A lone tyrosine, set in a strand between a leucine and a proline, is the only aromatic residue at this site on TsaE, a tRNA threonylcarbamoyladenosine biosynthesis protein from Desulfovibrionales. Around it lie loops and a helix that mix acidic, polar and nonpolar side chains.

The target sequence is: MDRELRLADAAATLALGRALAKALTRESLPPALLLQGDLGAGKTTLVRGLVGSLPGSDQAEVSSPSFNICNLYPTTPPVAHCDLYRLEGMGPDDALLELLEDRTMLVVIEWAQFLDRKLWPDEALELSWFPTSAGRGLIIRTRGRTAREMLGSLAHELDHISNNPTGLQ

The starting design, an 84-residue minibinder, is: MRRRSRRRFRFPLQVYPDDDNPDRLRIQAVLPNGSVYYYLSRDGTLELIRSEGATPEEVEELSEELREFIERYGAKIFRLFGRR

Structure prediction before any mutation:
């Protein structure tokens, strides 16, 4: 089931990142996070909130990875943060595909729309940003049972994040 | 005794195969004003290569934290980022 949110500002996006980190760290095999949206949508801000709330990285400086190199944040669990912007027009290599299937790390992929959907992992949260008249909208979709149960468990906290203070549109 | 918690490892690691030796990885710990470079061997051994823009104390603290991280995750990191 899809879940739609409104993110009024960067603080809301950071709060979403923190909420996801808590939910993901309770899983032995966490779903991947697949982030889809244009430049400046809030993808890296979400990753900053997520990484900054994990043990082992008090003030991690989150940035986009270099081409063909993922950033690894040495948190508990580790976060592998890949940016597929430069993958446009190329297929992923075996290392990226193996990383996408490794569920013992938190895998976060920016620009996931550049990865063929048939290569997407079986367990994932798909976050798609879209503009609205009063900020950013976000649609969360799930792939797999673990992701579905996780999104369901977050419903109350997501309502708080979405309703502060602009209300739903 | 008790450690100060204000100085924590918090920089991204860039991990990639070593061009000169495929049986090891290079790890670059990116700092605000520089980097610290390591080799990671398949057996989990972490070797400092060099540093740029970090004091010896910063390098020592970073290396200690990174070694603890590698103790827990080094084999996995090598599987995911290494090449045969």

All structures and outcomes here are computed, so better binding means a better predicted interface, untested by experiment. Every edit is to the binder, and each mutant is compared with its parent, the best design up to that point.

## Mutant 1: positions 14 and 80

What do Gln14Leu and Leu80Arg do to the starting design? Predicted binding is weaker, and both are discarded. The strand loses an amide and the helix gains a charge, but neither parent nor mutant docks reliably, so contacts cannot explain the difference.

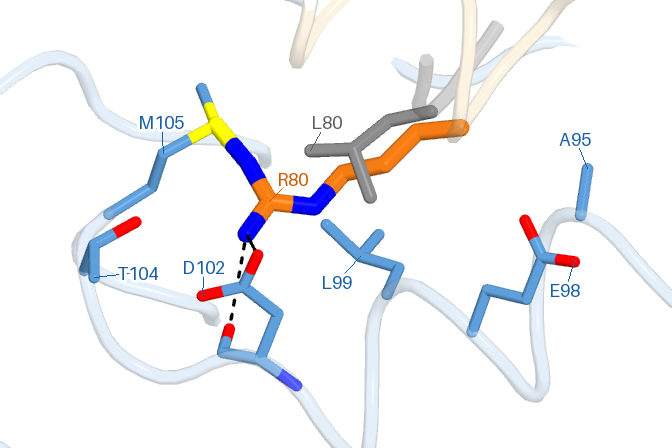
Leu80Arg is shown near the target's Glu98, Leu99 and Met105, with the old side chain gray, the new one orange and target residues blue. Throughout, dashed lines are the polar contacts of just the one model drawn; the text goes by what most predictions agree on, which may be fewer bonds.

## Mutant 2: positions 10 and 13

How do Arg10Gln and Leu13Asn fare? The mutant is predicted to bind worse, so the parent stays. Amides replace a positive charge in a loop and a hydrophobic side chain in the strand. With the placement still uncertain, neither edit can be singled out.

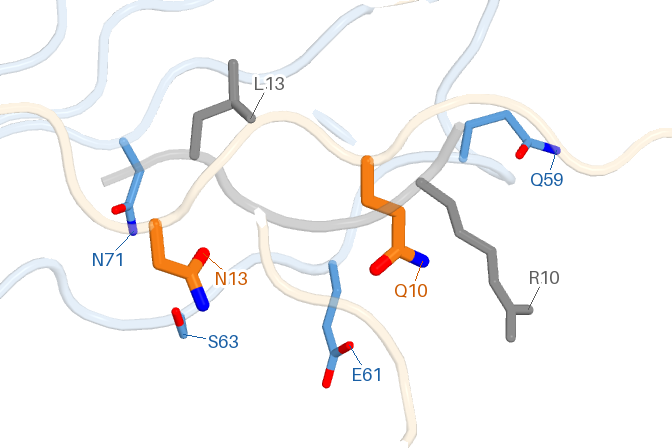
Arg10Gln and Leu13Asn appear with the target's Gln59, Glu61 and Asn71, the old binder laid onto the new pose.

## Mutant 3: positions 77 and 79

What follows from Ile77Thr and Arg79Tyr? Computed binding goes down, and the pair is dropped. One helix position becomes more polar and another loses its charge, but again there is no dependable complex to interpret.

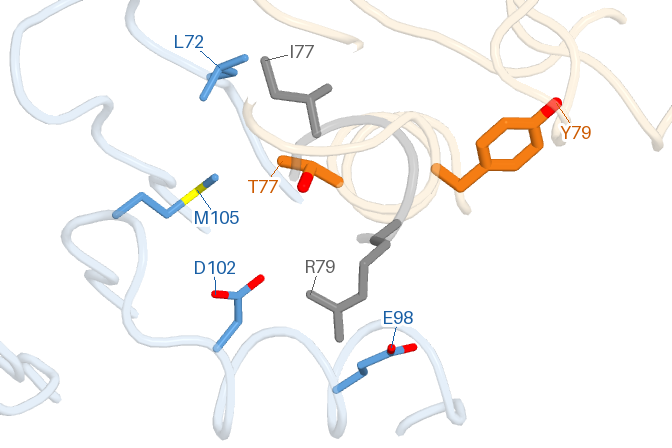
Ile77Thr and Arg79Tyr are drawn with the target's Leu72, Glu98, Asp102 and Met105.

## Mutant 4: position 80

What does Leu80Ile do alone? It is predicted to be helpful, and this mutant becomes the parent. The binder now settles into a defined position, with Ile80 in its helix resting against the target's Leu99 and Met105. Leucine and isoleucine are equally large and both hydrophobic, so the likely difference is shape: branching nearer the backbone may suit this nonpolar patch.

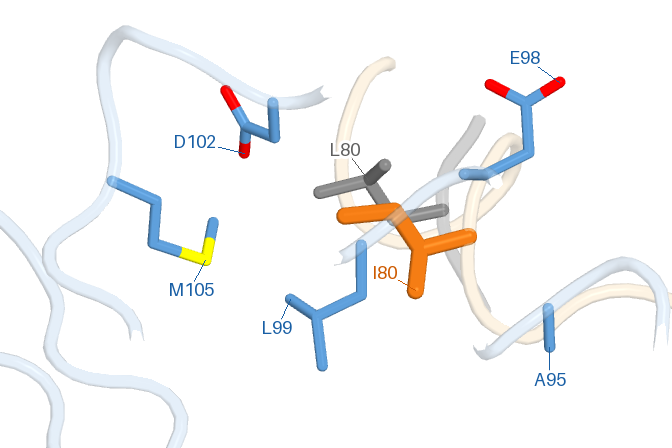
Leu80Ile is shown beside the target's Ala95, Leu99 and Met105.

## Mutant 5: positions 69, 72 and 80

What happens with Phe69Leu, Arg72Gln and Ile80Met together? Predicted binding is much weaker, and the parent is retained. The mutant no longer docks reliably. In the parent's helix, Phe69 lies against the target's Leu72, Pro74 and Pro78, Ile80 meets the target's Leu99 and Met105, and Arg72 only grazes the target's Thr76. Shrinking position 69 and making position 80 more flexible may loosen both hydrophobic anchors, though their effects cannot be separated.

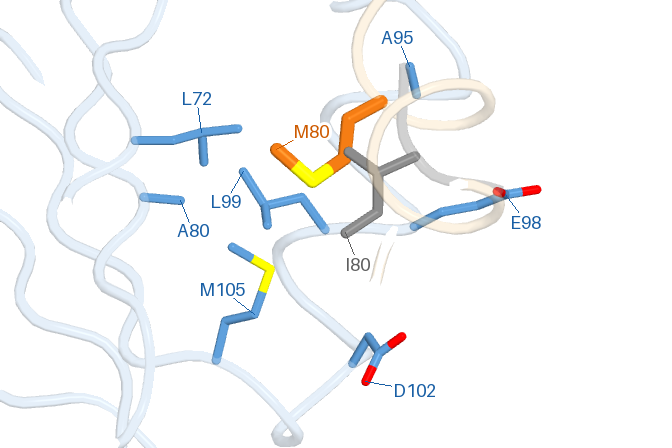
Ile80Met is shown among the target's Leu72, Ala95, Leu99 and Met105.

## Mutant 6: positions 16 and 80

How does the parent respond to Tyr16Thr and Ile80Gln? The predicted effect is strongly negative, so neither is kept. The defined binding position is lost. The binder's Tyr16 has no lasting contact with the target, which points to Gln80, a polar amide where the target offers Leu99 and Met105. An effect of Thr16 on the binder's own strand remains possible.

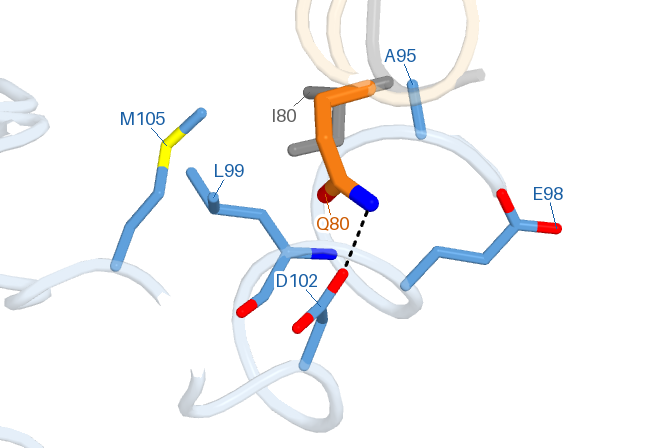
Ile80Gln is drawn with the target's Glu98, Leu99 and Met105.

## Mutant 7: positions 79 and 80

What about Arg79Ile with Ile80Glu? Computed binding falls sharply, and the parent stands. In the parent, Arg79 forms a salt bridge with the target's Glu98 while Ile80 covers the nonpolar patch. The mutant removes the positive charge and adds a negative one near the target's Glu98 and Asp102. Either could account for its failure to dock reliably.

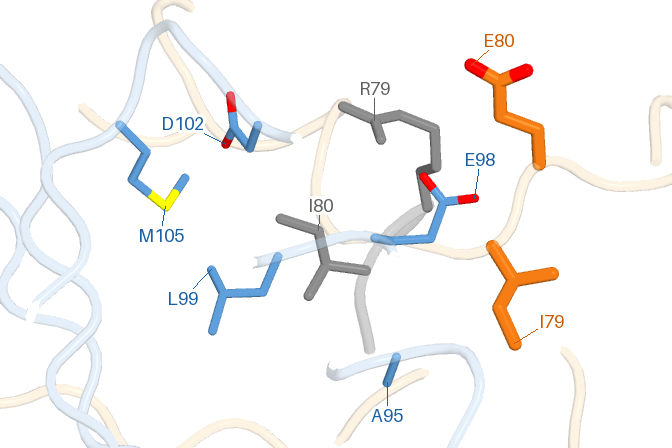
Arg79Ile and Ile80Glu appear with the target's Glu98, Leu99, Asp102 and Met105, the mutant laid onto the parent's pose.

## Mutant 8: positions 12 and 69

What comes of Pro12Ala and Phe69Trp? The mutant is predicted to bind far better and takes over as parent. Trp69 meets the same target residues as phenylalanine, Leu72, Pro74 and Pro78, with a broader ring that may cover them more fully. Ala12 keeps proline's contact with the target's Tyr73, adds the target's Asn71, and restores a backbone NH to the binder's strand.

Nearby, the binder's Arg10 moves from the target's Gly56 to its Gln59, Ala60 and Glu61, and the binder's Leu13 leaves the target's Pro74. Either edit, or both, may drive the gain.

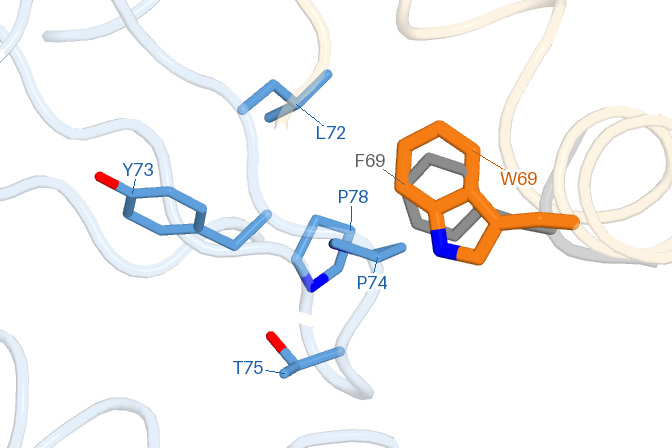
Phe69Trp is shown against the target's Leu72, Pro74 and Pro78.

## Mutant 9: positions 11, 14 and 72

What is the effect of Phe11Glu, Gln14Tyr and Arg72Thr? The set is predicted to be harmful and is not adopted. The parent's Phe11 touches the target's Pro74 and makes backbone hydrogen bonds with its Gln59 and Glu61. Glu11 loses these, only brushing the target's Glu61 and Ser63.

Tyr14 trades glutamine's hydrogen bond to the target's Asn71 for one to its Ser66, and leaves the target's Ile69 to lean on its Phe67 and Asn71. Thr72 gives up only a glancing contact. Although neighboring binder residues gain some contacts, the lost grip at position 11 is a plausible cause.

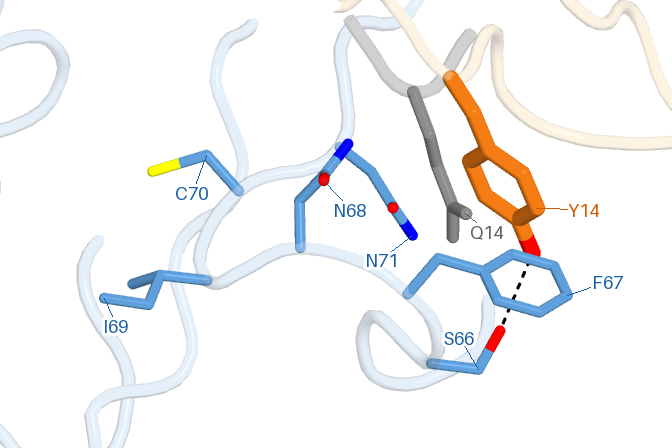
Gln14Tyr is drawn with the target's Ser66, Phe67, Ile69 and Asn71.

## Mutant 10: positions 11 and 13

How do Phe11Asn and Leu13Ile compare with the parent? Predicted binding is weaker, so both are set aside. Ile13 keeps the backbone hydrogen bond to the target's Leu72 and adds packing against that residue and Pro74. Asn11 keeps the backbone bond to the target's Gln59 but loses its Glu61 and Pro74. As with glutamate, a polar residue seems a poor substitute for the binder's Phe11, though neither is tested alone.

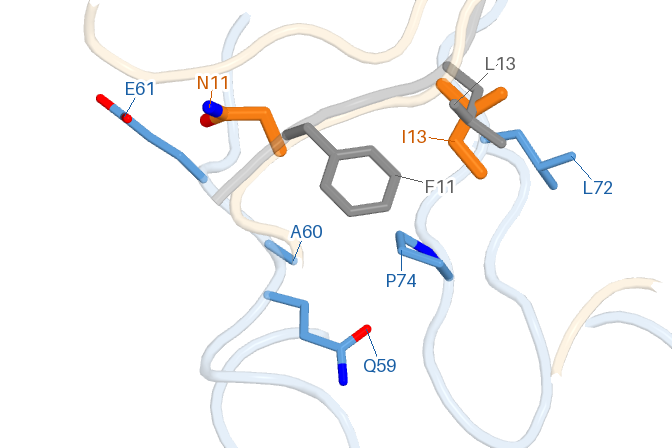
Phe11Asn and Leu13Ile appear with the target's Gln59, Glu61, Leu72 and Pro74.

## Mutant 11: positions 9 and 73

What do Phe9Tyr and Tyr73Asn change? They are predicted to be harmless but bring no gain, so the parent remains. Either ring at binder position 9 only skims the target's Asp58 and Gln59. Asn73 gives up most of tyrosine's contact with the target's Pro78, while the binder's Pro32 reaches the target's Glu61. The ring at binder position 73 appears dispensable in this setting.

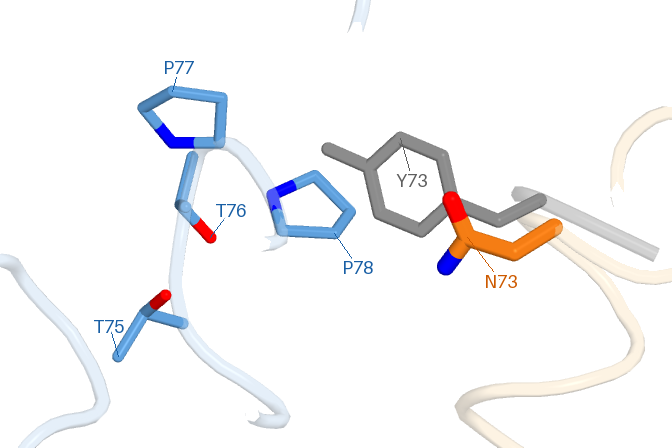
Tyr73Asn is shown beside the target's Thr76, Pro77 and Pro78.

## Mutant 12: positions 12 and 81

Where do Ala12Arg and Phe81His lead? Computed binding goes down, and neither is carried forward. Arg12 retains the target's Asn71 and Tyr73 and extends to its Ser63. In the helix, His81 hardly reaches the target's Ala95, which phenylalanine covers. The smaller, more polar ring may cost hydrophobic contact, or arginine may be too bulky for the strand.

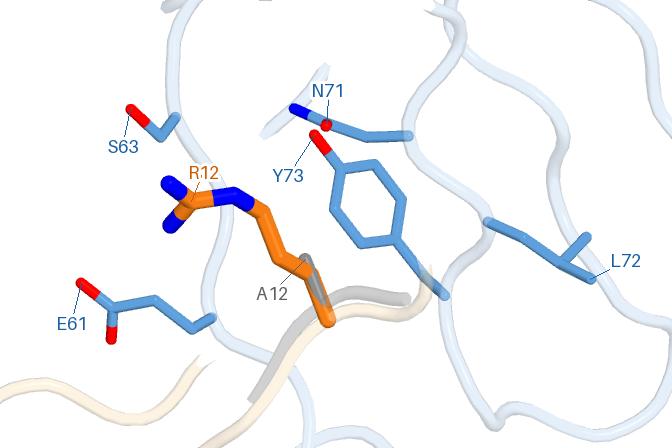
Ala12Arg is drawn with the target's Ser63, Asn71 and Tyr73.

## Mutant 13: positions 19 and 65

What results from Asp19Pro and Glu65Gln? The predicted effect is positive, giving a new parent. Binder loop position 19 has no lasting target contact either way. In the helix, Gln65 still lies against the target's Gln59 and now hydrogen bonds to it, as an amide can both donate and accept. The binder's Arg10 also gains a bond to the backbone of the target's Ser57, and its Pro32 meets the target's Glu61. Both edits remove negative charge, which may suit this acidic site.

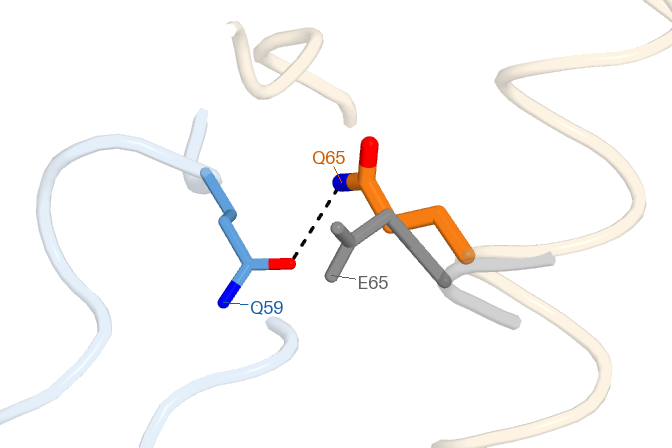
Glu65Gln is shown with the target's Gln59.

## Mutant 14: positions 7, 32 and 72

How do Arg7Glu, Pro32Ala and Arg72Thr fare together? Predicted binding is stronger, and all three pass into the parent. Binder positions 7 and 72 make no steady target contact before or after, and Ala32 loses proline's contact with the target's Glu61. The binder's Arg8 gains a hydrogen bond to the target's Gln59, so a shift in the loop may contribute, but the edited residues' own contacts do not explain the gain.

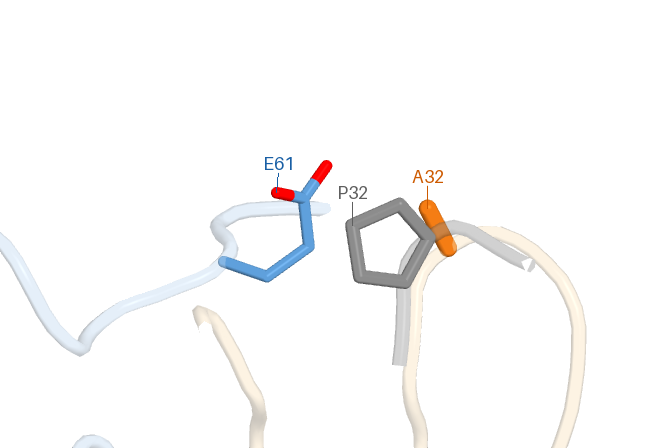
Pro32Ala is drawn near the target's Glu61.

## Mutant 15: position 10

What does Arg10Glu do by itself? The mutant is predicted to bind far worse, and arginine stays. The binder's Arg10 stretches along the target's loop from Asp58 to Glu61 and hydrogen bonds to the backbone of its Ser57 and Ala60. Glu10 retains only contact with the target's Gln59, and the binder's Lys76 loses its bond to the backbone of the target's Thr104. Glutamate cannot donate hydrogen bonds to backbone carbonyls, and the acidic loop probably repels it.

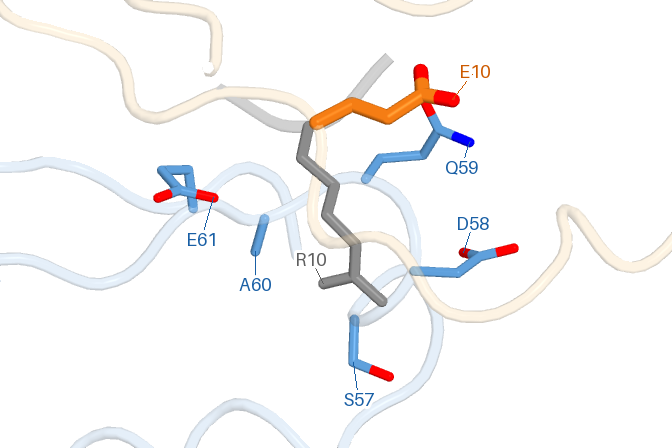
Arg10Glu is shown along the target's Ser57, Asp58, Gln59, Ala60 and Glu61.

## Mutant 16: positions 15 and 73

What happens with Val15Arg and Tyr73Met? Computed binding drops steeply, leaving the parent in place. Valine only grazes the target's Leu72, whereas Arg15 gains a backbone hydrogen bond to its Cys70 and a salt bridge to its Asp93. Met73 keeps the target's Pro78 but loses its Thr76. The binder's Arg8 and Ala12 also let go of the target's Gln59 and Asn71, respectively.

Since asparagine was tolerated at binder position 73 in an earlier parent, Arg15 is the likelier cause, perhaps by displacing the strand. New contacts need not improve the whole interface.

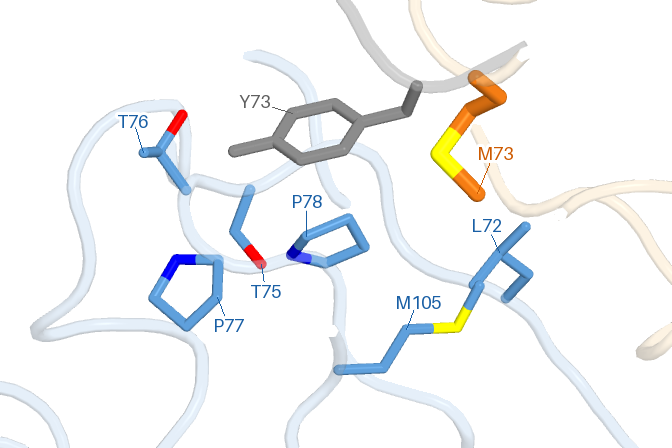
Tyr73Met appears with the target's Thr76, Pro77 and Pro78.

## Mutant 17: positions 70 and 77

What do Ile70Leu and Ile77Val bring? The pair is predicted to be helpful and is kept. Binder position 70 has no lasting target contact either way, the shorter Val77 only brushes the target's Leu72 where isoleucine rested on it, and the binder's Gln65 loses its packing against the target's Gln59. These contacts do not explain the gain, which may come from how the helix sits within the binder.

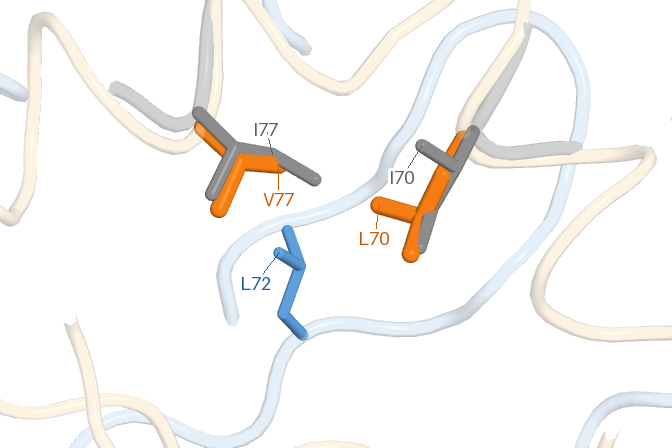
Ile77Val and Ile70Leu are drawn with the target's Leu72.

## The resulting design

Mutant 17 is the best design overall, with a confidently modelled interface and far stronger predicted binding than the start. It carries Arg7Glu, Pro12Ala, Asp19Pro, Pro32Ala, Glu65Gln, Phe69Trp, Ile70Leu, Arg72Thr, Ile77Val and Leu80Ile.

Its sequence is: MRRRSRERFRFALQVYPDPDNPDRLRIQAVLANGSVYYYLSRDGTLELIRSEGATPEEVEELSEQLREWLETYGAKVFRIFGRR

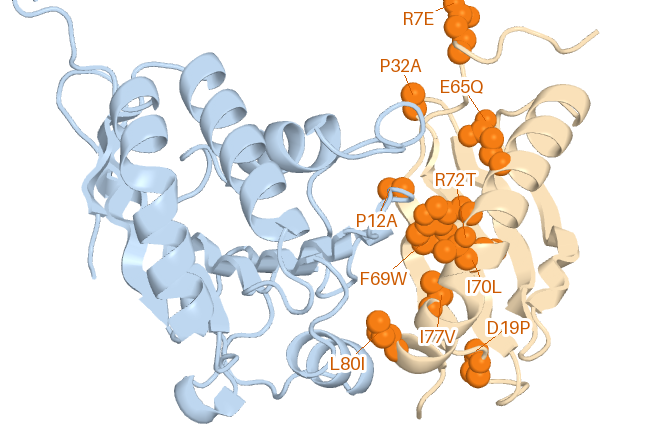
The whole final complex is shown with the target pale blue, the binder pale orange and side chains that differ from the start as orange spheres.

## What this target wants

The predictions favor hydrophobic anchors on the binder's helix: isoleucine at 80 against the target's Leu99 and Met105, phenylalanine at 81 over its Ala95, and tryptophan at 69 across its Leu72, Pro74 and Pro78. In the final model, that tryptophan also hydrogen bonds to the backbone of the target's Pro74 and Thr75. Alongside, the binder's Arg79 pairs with the target's Asp102, and its Lys76 bonds to the target's Thr104.

At the target's acidic loop, the predictions favor hydrogen bond donors, above all the binder's Arg10, supported by its Arg8 and Gln65. Next along the binder come an aromatic residue at 11 for the target's Pro74, a small one at 12 beside its Tyr73, a backbone bond from 13 to its Leu72, and glutamine at 14 for its Asn71.

The predictions argue against negative charge at binder position 10, polar residues at 11 or 80, and arginine at 12 or 15. Only the preferences for Arg10 over glutamate and Ile80 over leucine rest on single edits, and the others are inferred from combined edits and modelled contacts.